# Minibinder variants against an AcrR family transcriptional regulator

The target was an AcrR family transcriptional regulator from Actinomycetes.

Target sequence: MARKAPRHAEAERNDQALLIAAKQVLKAEGARASVAAIAARAGVGMATVYRRYRTKEEFFQRLCVLALEQWIKAAEEGLRMDDPWGGLVHYVSAALDFGGGSLGSLAGTVPVSEEMAEAFTRSEGLWHSLVARAHEAGVLRADVTSVDIDLLIEQLGQASLVEHLARQGRTEHLDEARGARQRMIMIALDGLRPGHPSLPAPPPPTDLLSRRWSM

Starting binder: MTRPQRILKENADENKPIIKKFLKKLRKILGDDSDDEVTDDEVKAAVVRFVWKLLKNNPSALE

Folding the sequences together gives this model.
Amino acid sequence: MARKAPRHAEAERNDQALLIAAKQVLKAEGARASVAAIAARAGVGMATVYRRYRTKEEFFQRLCVLALEQWIKAAEEGLRMDDPWGGLVHYVSAALDFGGGSLGSLAGTVPVSEEMAEAFTRSEGLWHSLVARAHEAGVLRADVTSVDIDLLIEQLGQASLVEHLARQGRTEHLDEARGARQRMIMIALDGLRPGHPSLPAPPPPTDLLSRRWSM
Amino acid sequence: MTRPQRILKENADENKPIIKKFLKKLRKILGDDSDDEVTDDEVKAAVVRFVWKLLKNNPSALE
């Protein structure tokens, strides 16, 4: 790759800092989160933010794209692995490690930009390719769907002992807690392997997640 | 209507054309070459999937 100009490298560092900060501020404050609070947490001046993003809307749209790119990168890395099971495990593990916080409160506060829709489409396509490859190779049980795995990612991602100890500054226990979390994740993922008794109930419908909030 | 239900409905209604465009692209990526129209229910499901990825591990944050 060509050497980046210093201004471009600074902008990328600012984007990463803003994404991390936004996830924390939006988790804590929800819809009341301000660009000023996010910039302050990121250590980025408001003038710098508004020079790059003309409106709060553009800023939030870009943050959504950056968050989706984390999912895209994890899926691309998984697909590049020769081992289809290893690729699937890589994706799930990466999704669990995107860091604390959430951009979910931005939902409905900004219009979907073309860039957001493109990133979403790519992330979904890559995710379905990972699952399809694992099924075709016979390394993922035939009665599991991508929705089952999405729900598993959601459940495994609940607040953890690692987060609790880190908040207390208990660094001498963090490695043990991280190891225990890794063991739990691998135990749960083993259930996705073939060779287990049939799952109860029909596979979840593709719209199960939307039913959580439908009228 | 709850806050999450209102947010998701408004998001789907306001963004339907661009979401339908990209859902047709997604179908082709997944090997579905049909010309069937994207339904309103498919648009809603896509919005929920999109929001879910933004929520990451904290689905209650929307509430």

Every structure and effect described here was computed by prediction, not measured.

## p.Leu54Trp

The predicted effect of p.Leu54Trp on binding was unfavorable compared with the starting binder, which remained the parent. In the binder's second helix, Leu54 had rested against target Cys64 and Leu103, sharing a backbone hydrogen bond with the latter. The tryptophan variant could not be placed reliably on the target. Its indole may have been too bulky, though there were no trustworthy contacts to confirm that.

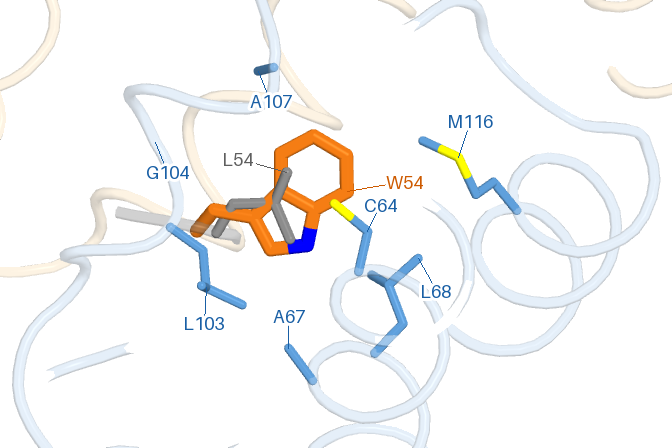
p.Leu54Trp near target Cys64, Leu68 and Leu103, with the old side chain gray, the new one orange and target residues blue. The close-ups each come from a single predicted structure, whose polar contacts are dashed; some don't hold up in repeat predictions, and the text doesn't count them.

## p.Gln5Met

In terms of predicted binding, p.Gln5Met was neither a gain nor a loss, so the parent stayed. Gln5, in the binder's first helix, had touched target Trp213, Ser214 and Met215 and hydrogen-bonded to the Ser214 backbone. Methionine gave up Ser214 but still met its two neighbors, suggesting that the hydrogen bond was dispensable.

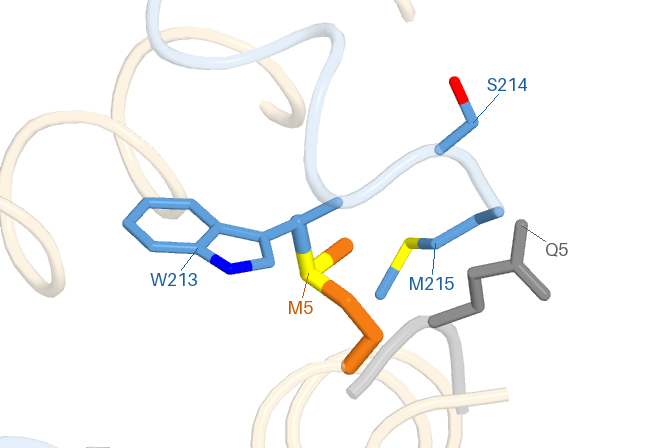
p.Gln5Met beside target Trp213, Ser214 and Met215.

## p.Lys44Phe

The mutation p.Lys44Phe made the binder far more potent in the predictions, and this design became the parent. Lys44, in the second helix, had made no consistent contact with the target. Phenylalanine settled against target Ser210, Trp213 and Ser214. Replacing a flexible, charged side chain with an aromatic ring probably extended the nonpolar packing around Trp213, which binder Pro4, Leu8 and Val48 already touched.

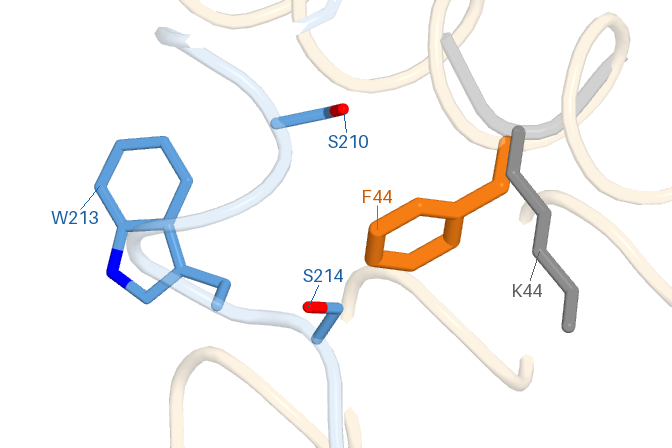
p.Lys44Phe with target Ser210, Trp213 and Ser214.

## p.Ile18Leu

If tested, p.Ile18Leu was expected to come out level with the parent, and it was not kept. From the first helix, isoleucine had contacted target Val112, Glu114 and Ala117. Leucine retained these and added Ser113, so this surface apparently accepted either branching pattern.

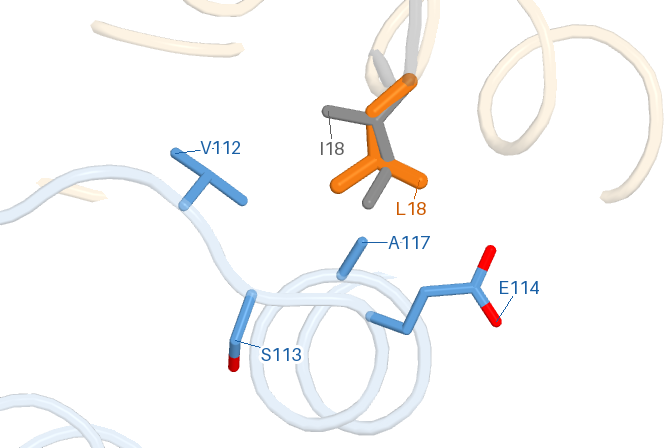
p.Ile18Leu alongside target Val112, Ser113, Glu114 and Ala117.

## p.Arg49Glu, p.Leu54Ile and p.Leu55Phe

Carrying p.Arg49Glu, p.Leu54Ile and p.Leu55Phe, the binder was severely impaired in predicted binding, and the parent stood. Binder Arg49 had formed salt bridges with target Glu124 and Asp150. Glutamate still touched target Phe120, but lost those bridges and brought a negative charge close to Glu124.

Farther along the second helix, Ile54 met target Cys64, Ala67 and Leu68, without leucine's backbone hydrogen bonds to target Ser102 and Leu103. Binder Phe55 kept the contact with target Gly104 and added Leu103 and Ala107. Charge reversal was a plausible cause of the decline, but its share could not be separated from those of the other mutations.

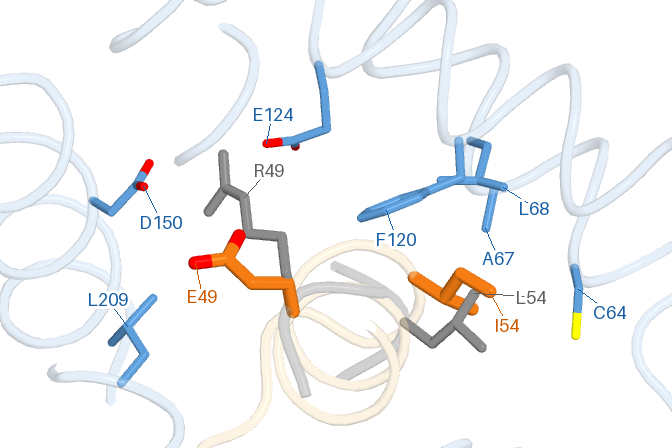
p.Leu54Ile and p.Arg49Glu among target Cys64, Leu68, Phe120, Glu124 and Asp150.

## p.Ala45Gln

The computed effect of p.Ala45Gln on binding was essentially nil, leaving the parent in place. Alanine in the second helix had only grazed target Ser210, whereas the longer glutamine reached target Asp207. That added contact brought no evident benefit.

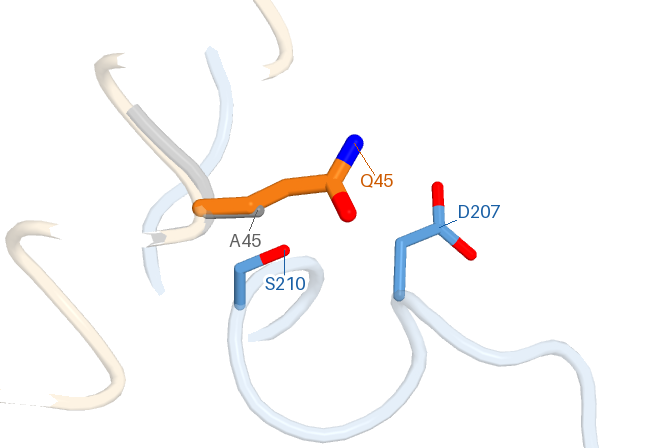
p.Ala45Gln near target Asp207 and Ser210.

## p.Asn11Ile

For modelled binding, p.Asn11Ile was an improvement over the parent, and it was carried forward. Asn11, in the first helix, had only skimmed target Ala107, Gly108, Val110 and Val112. Isoleucine packed against Ala107 and Gly108. A branched hydrocarbon probably suited this largely nonpolar target loop better than an amide, which is costly to remove from water without a hydrogen-bonding partner.

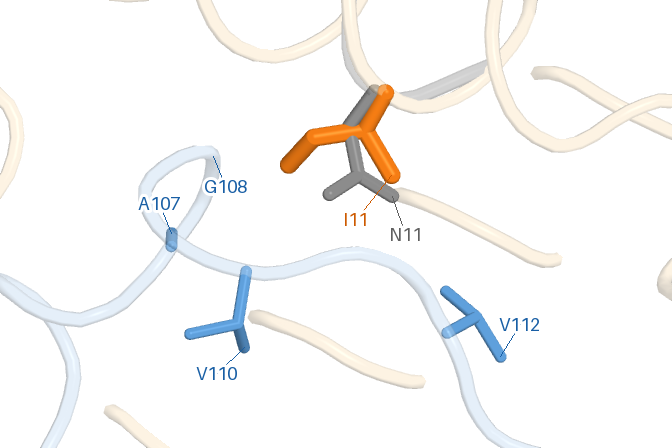
p.Asn11Ile facing target Ala107, Gly108, Val110 and Val112.

## p.Pro4Ile, p.Ile11Asp and p.Ile18Gly

Together, p.Pro4Ile, p.Ile11Asp and p.Ile18Gly were predicted to render the binder far less potent, and all were dropped. In the parent's first helix, Pro4 had touched target Trp213, Ile11 had met target Ala107 and Gly108, and Ile18 had covered the target patch around Val112 and Ala117.

No dependable bound arrangement emerged for this design. Aspartate would put a charge against a nonpolar loop, and glycine would remove packing and loosen the helix, but these were inferences, and no single mutation could be blamed.

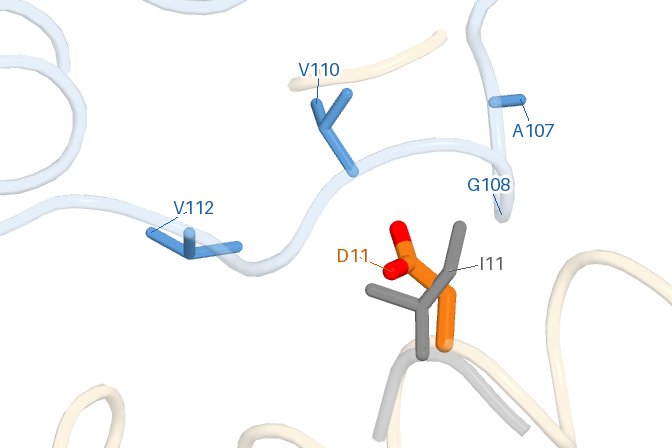
p.Ile11Asp with target Ala107, Gly108, Val110 and Val112.

## p.Leu55Val

In a binding test, p.Leu55Val was expected to finish even with the parent, which was retained. Leu55, at the end of the second helix, had leaned on target Gly104. The shorter valine only brushed target Ser102 and Gly104, suggesting that leucine's contact had contributed little.

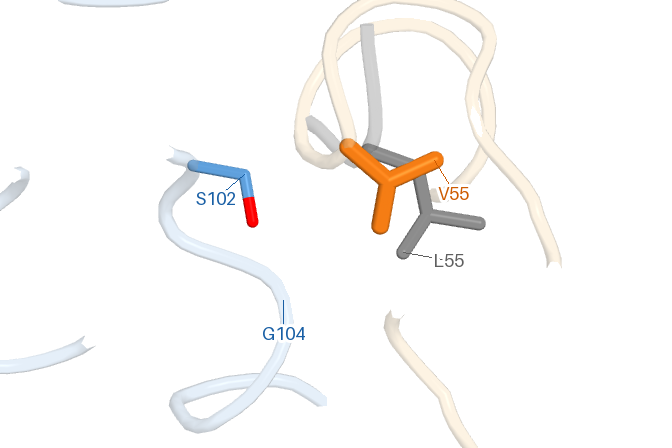
p.Leu55Val next to target Ser102 and Gly104.

## p.Ala45Thr

With p.Ala45Thr, the binder was about unchanged in predicted binding, so alanine stayed. Where alanine had scarcely reached target Asp207 and Ser210, threonine packed against both and hydrogen-bonded to Ser210. As with glutamine here, more contact did not help, perhaps because polar interactions merely replaced those with water.

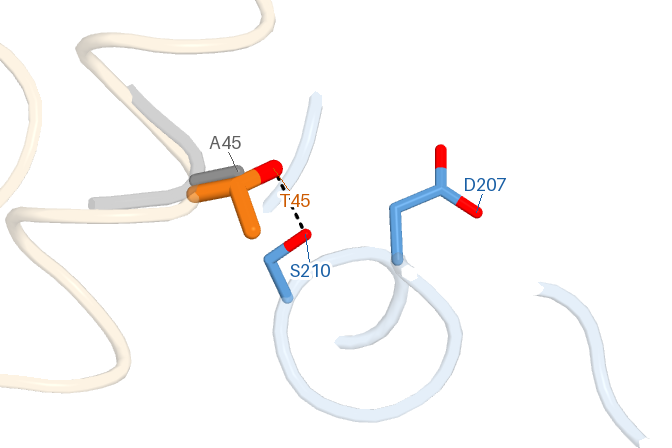
p.Ala45Thr beside target Asp207 and Ser210.

## p.Val51Trp, p.Lys53Tyr and p.Leu55Tyr

The combined effect of p.Val51Trp, p.Lys53Tyr and p.Leu55Tyr on modelled binding was neutral, and none was adopted. Binder Val51 had touched target Ala107, and tryptophan spread onto Gly104 and Leu106 as well. Binder Tyr53 kept lysine's contacts with target Leu68, Trp71 and Ser123, added Phe120, and traded the Glu124 salt bridge for a hydrogen bond. Binder Tyr55 made only glancing contacts, including at target Gly104. The site apparently had room for these rings on the second helix, although gains and losses could have cancelled.

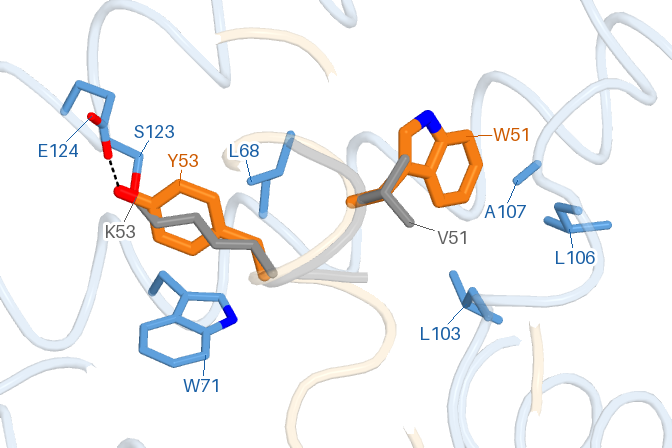
p.Lys53Tyr and p.Val51Trp among target Leu68, Trp71, Leu106, Ala107, Ser123 and Glu124.

## p.Leu62Met

As far as predicted binding went, p.Leu62Met was no step forward or back, and the parent stayed. Leu62, in the binder's C-terminal loop, had lightly touched target Gly104 and Ala107. Methionine held no lasting contact, so there seemed to have been little to lose.

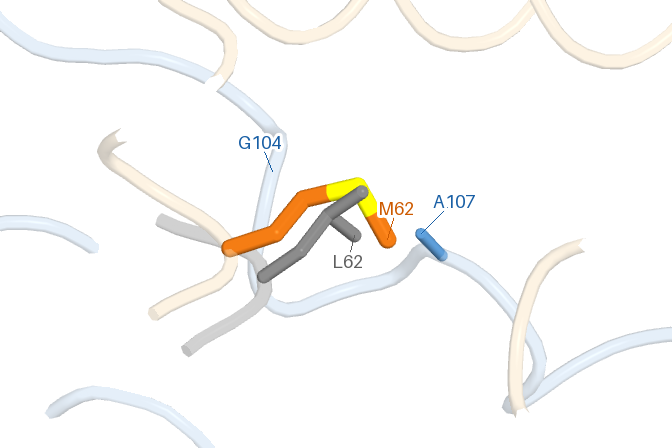
p.Leu62Met near target Gly104 and Ala107.

## p.Leu55Thr, p.Lys56Gly and p.Asn57Gly

The set p.Leu55Thr, p.Lys56Gly and p.Asn57Gly was predicted to make the binder more potent, and this design became the parent. Where the second helix gave way to the loop, Leu55 had contacted target Gly104, Lys56 had hydrogen-bonded to the backbone of target Gly99, and Asn57 had lain against target Ile153 and Glu154. The smaller replacements only grazed the target.

Elsewhere, binder Lys53 gained packing with target Ser123, and binder Leu62 with target Gly104. A less bulky, more flexible turn may have let its neighbors settle, but the contacts did not fully explain the gain, and the credit belonged to the set.

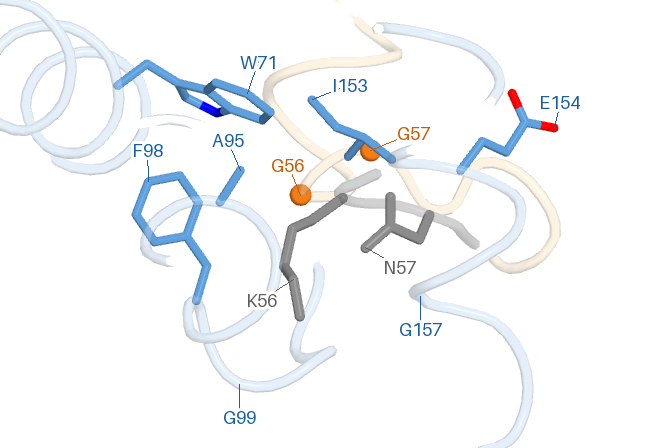
p.Lys56Gly and p.Asn57Gly with target Trp71, Ala95, Gly99, Ile153 and Glu154.

## p.Phe22Ser

Put to a test, p.Phe22Ser was expected to roughly match the parent, and it was not carried on. Phe22, in the first helix, had covered target Glu114, Ala117 and Glu118. Serine hardly reached target Ala117 and Thr121, and binder Leu26 also lost touch with Thr121. The ring may have gained little from such an acidic patch.

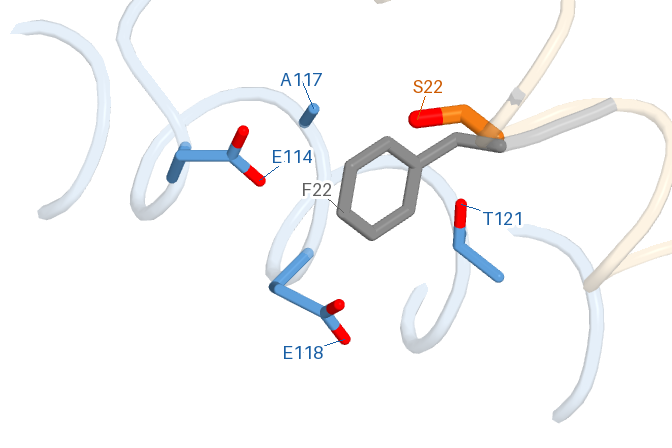
p.Phe22Ser opposite target Glu114, Ala117, Glu118 and Thr121.

## p.Ile18Trp, p.Gly57Ala and p.Glu63Val

Bearing p.Ile18Trp, p.Gly57Ala and p.Glu63Val, the binder was effectively unchanged in computed binding, so the parent remained. Binder Trp18 kept target Val112 and Ala117 but exchanged Ser113 and Glu114 for Phe120. Binder Ala57 firmed up a faint contact with target Trp71, while Val63 lost glutamate's slight touch on target Trp213.

Other contacts shifted too: binder Phe22 gained target Phe120 and Thr121, while binder Asn15 lost its hydrogen bond to target Val112, and binder Lys21 its salt bridge to target Glu114. These changes may have offset one another.

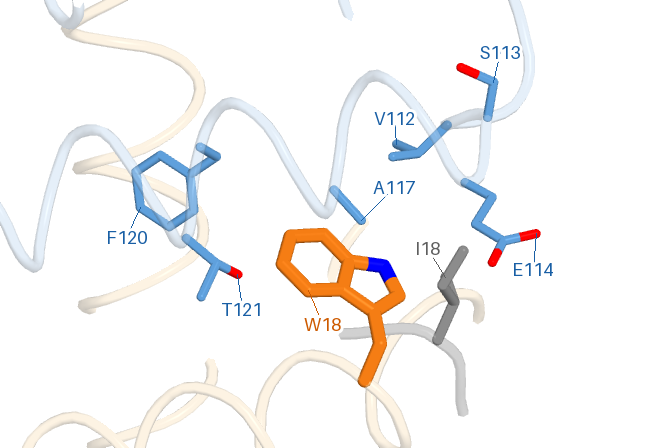
p.Ile18Trp amid target Val112, Glu114, Ala117 and Phe120.

## p.Glu63Leu

The mutation p.Glu63Leu had no appreciable predicted effect on binding and was not kept. The binder's terminal glutamate had only brushed target Trp213, and leucine found no stable partner, consistent with a position outside the main interface.

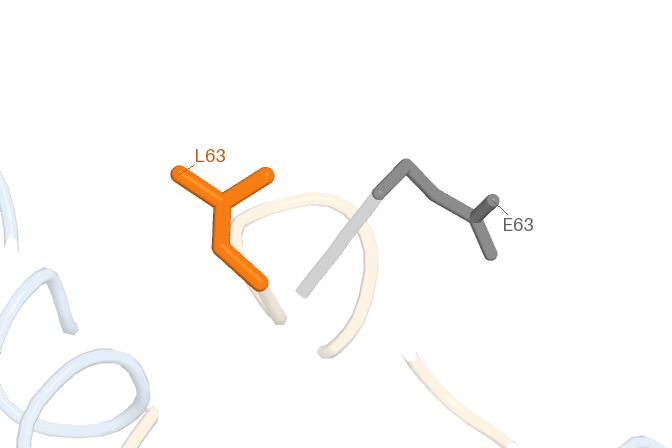
p.Glu63Leu with the old binder laid onto the new pose and no target residue close enough to draw.

## The resulting binder

The best-ranked design combined p.Asn11Ile, p.Lys44Phe, p.Leu55Thr, p.Lys56Gly and p.Asn57Gly. It was predicted to bind far better than the start, with a confidently modelled interface.

Final sequence: MTRPQRILKEIADENKPIIKKFLKKLRKILGDDSDDEVTDDEVFAAVVRFVWKLTGGNPSALE

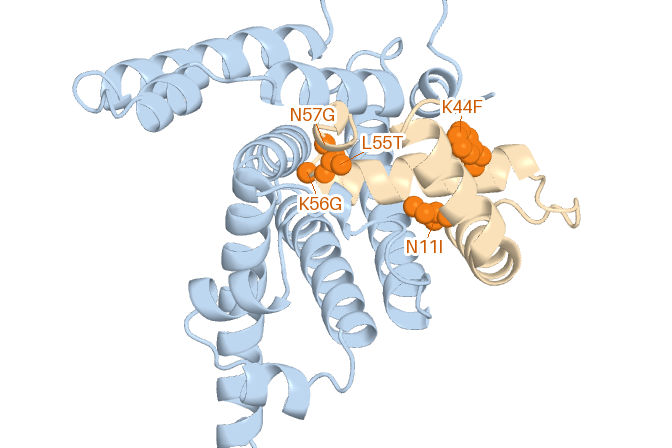
The whole final complex, with the target pale blue, the binder pale orange and side chains that differ from the start as orange spheres.

## What this target wanted from a binder

The predictions favored hydrophobic side chains at underused spots: phenylalanine at binder position 44 against target Trp213, and isoleucine at 11 against target Ala107 and Gly108. They also favored small residues at binder positions 55 to 57, taken together.

The binder's second helix carried much of the interface. Arg49 supplied a positive charge for target Glu124 and Asp150, and Leu54 an aliphatic fit for target Cys64 and Leu103. Binder Val48, Phe50 and Trp52 provided hydrophobic packing but were never varied. Position 53 reached target Ser123 and Glu124 with a hydrogen-bond donor, whether lysine or tyrosine.

The predictions argued against tryptophan at binder position 54. Acidic residues at 11 or 49 and glycine at 18 also looked worth avoiding, though each appeared only alongside other mutations. The substitutions tried at 5, 22, 45, 62 and 63 made little predicted difference, even when they added contacts.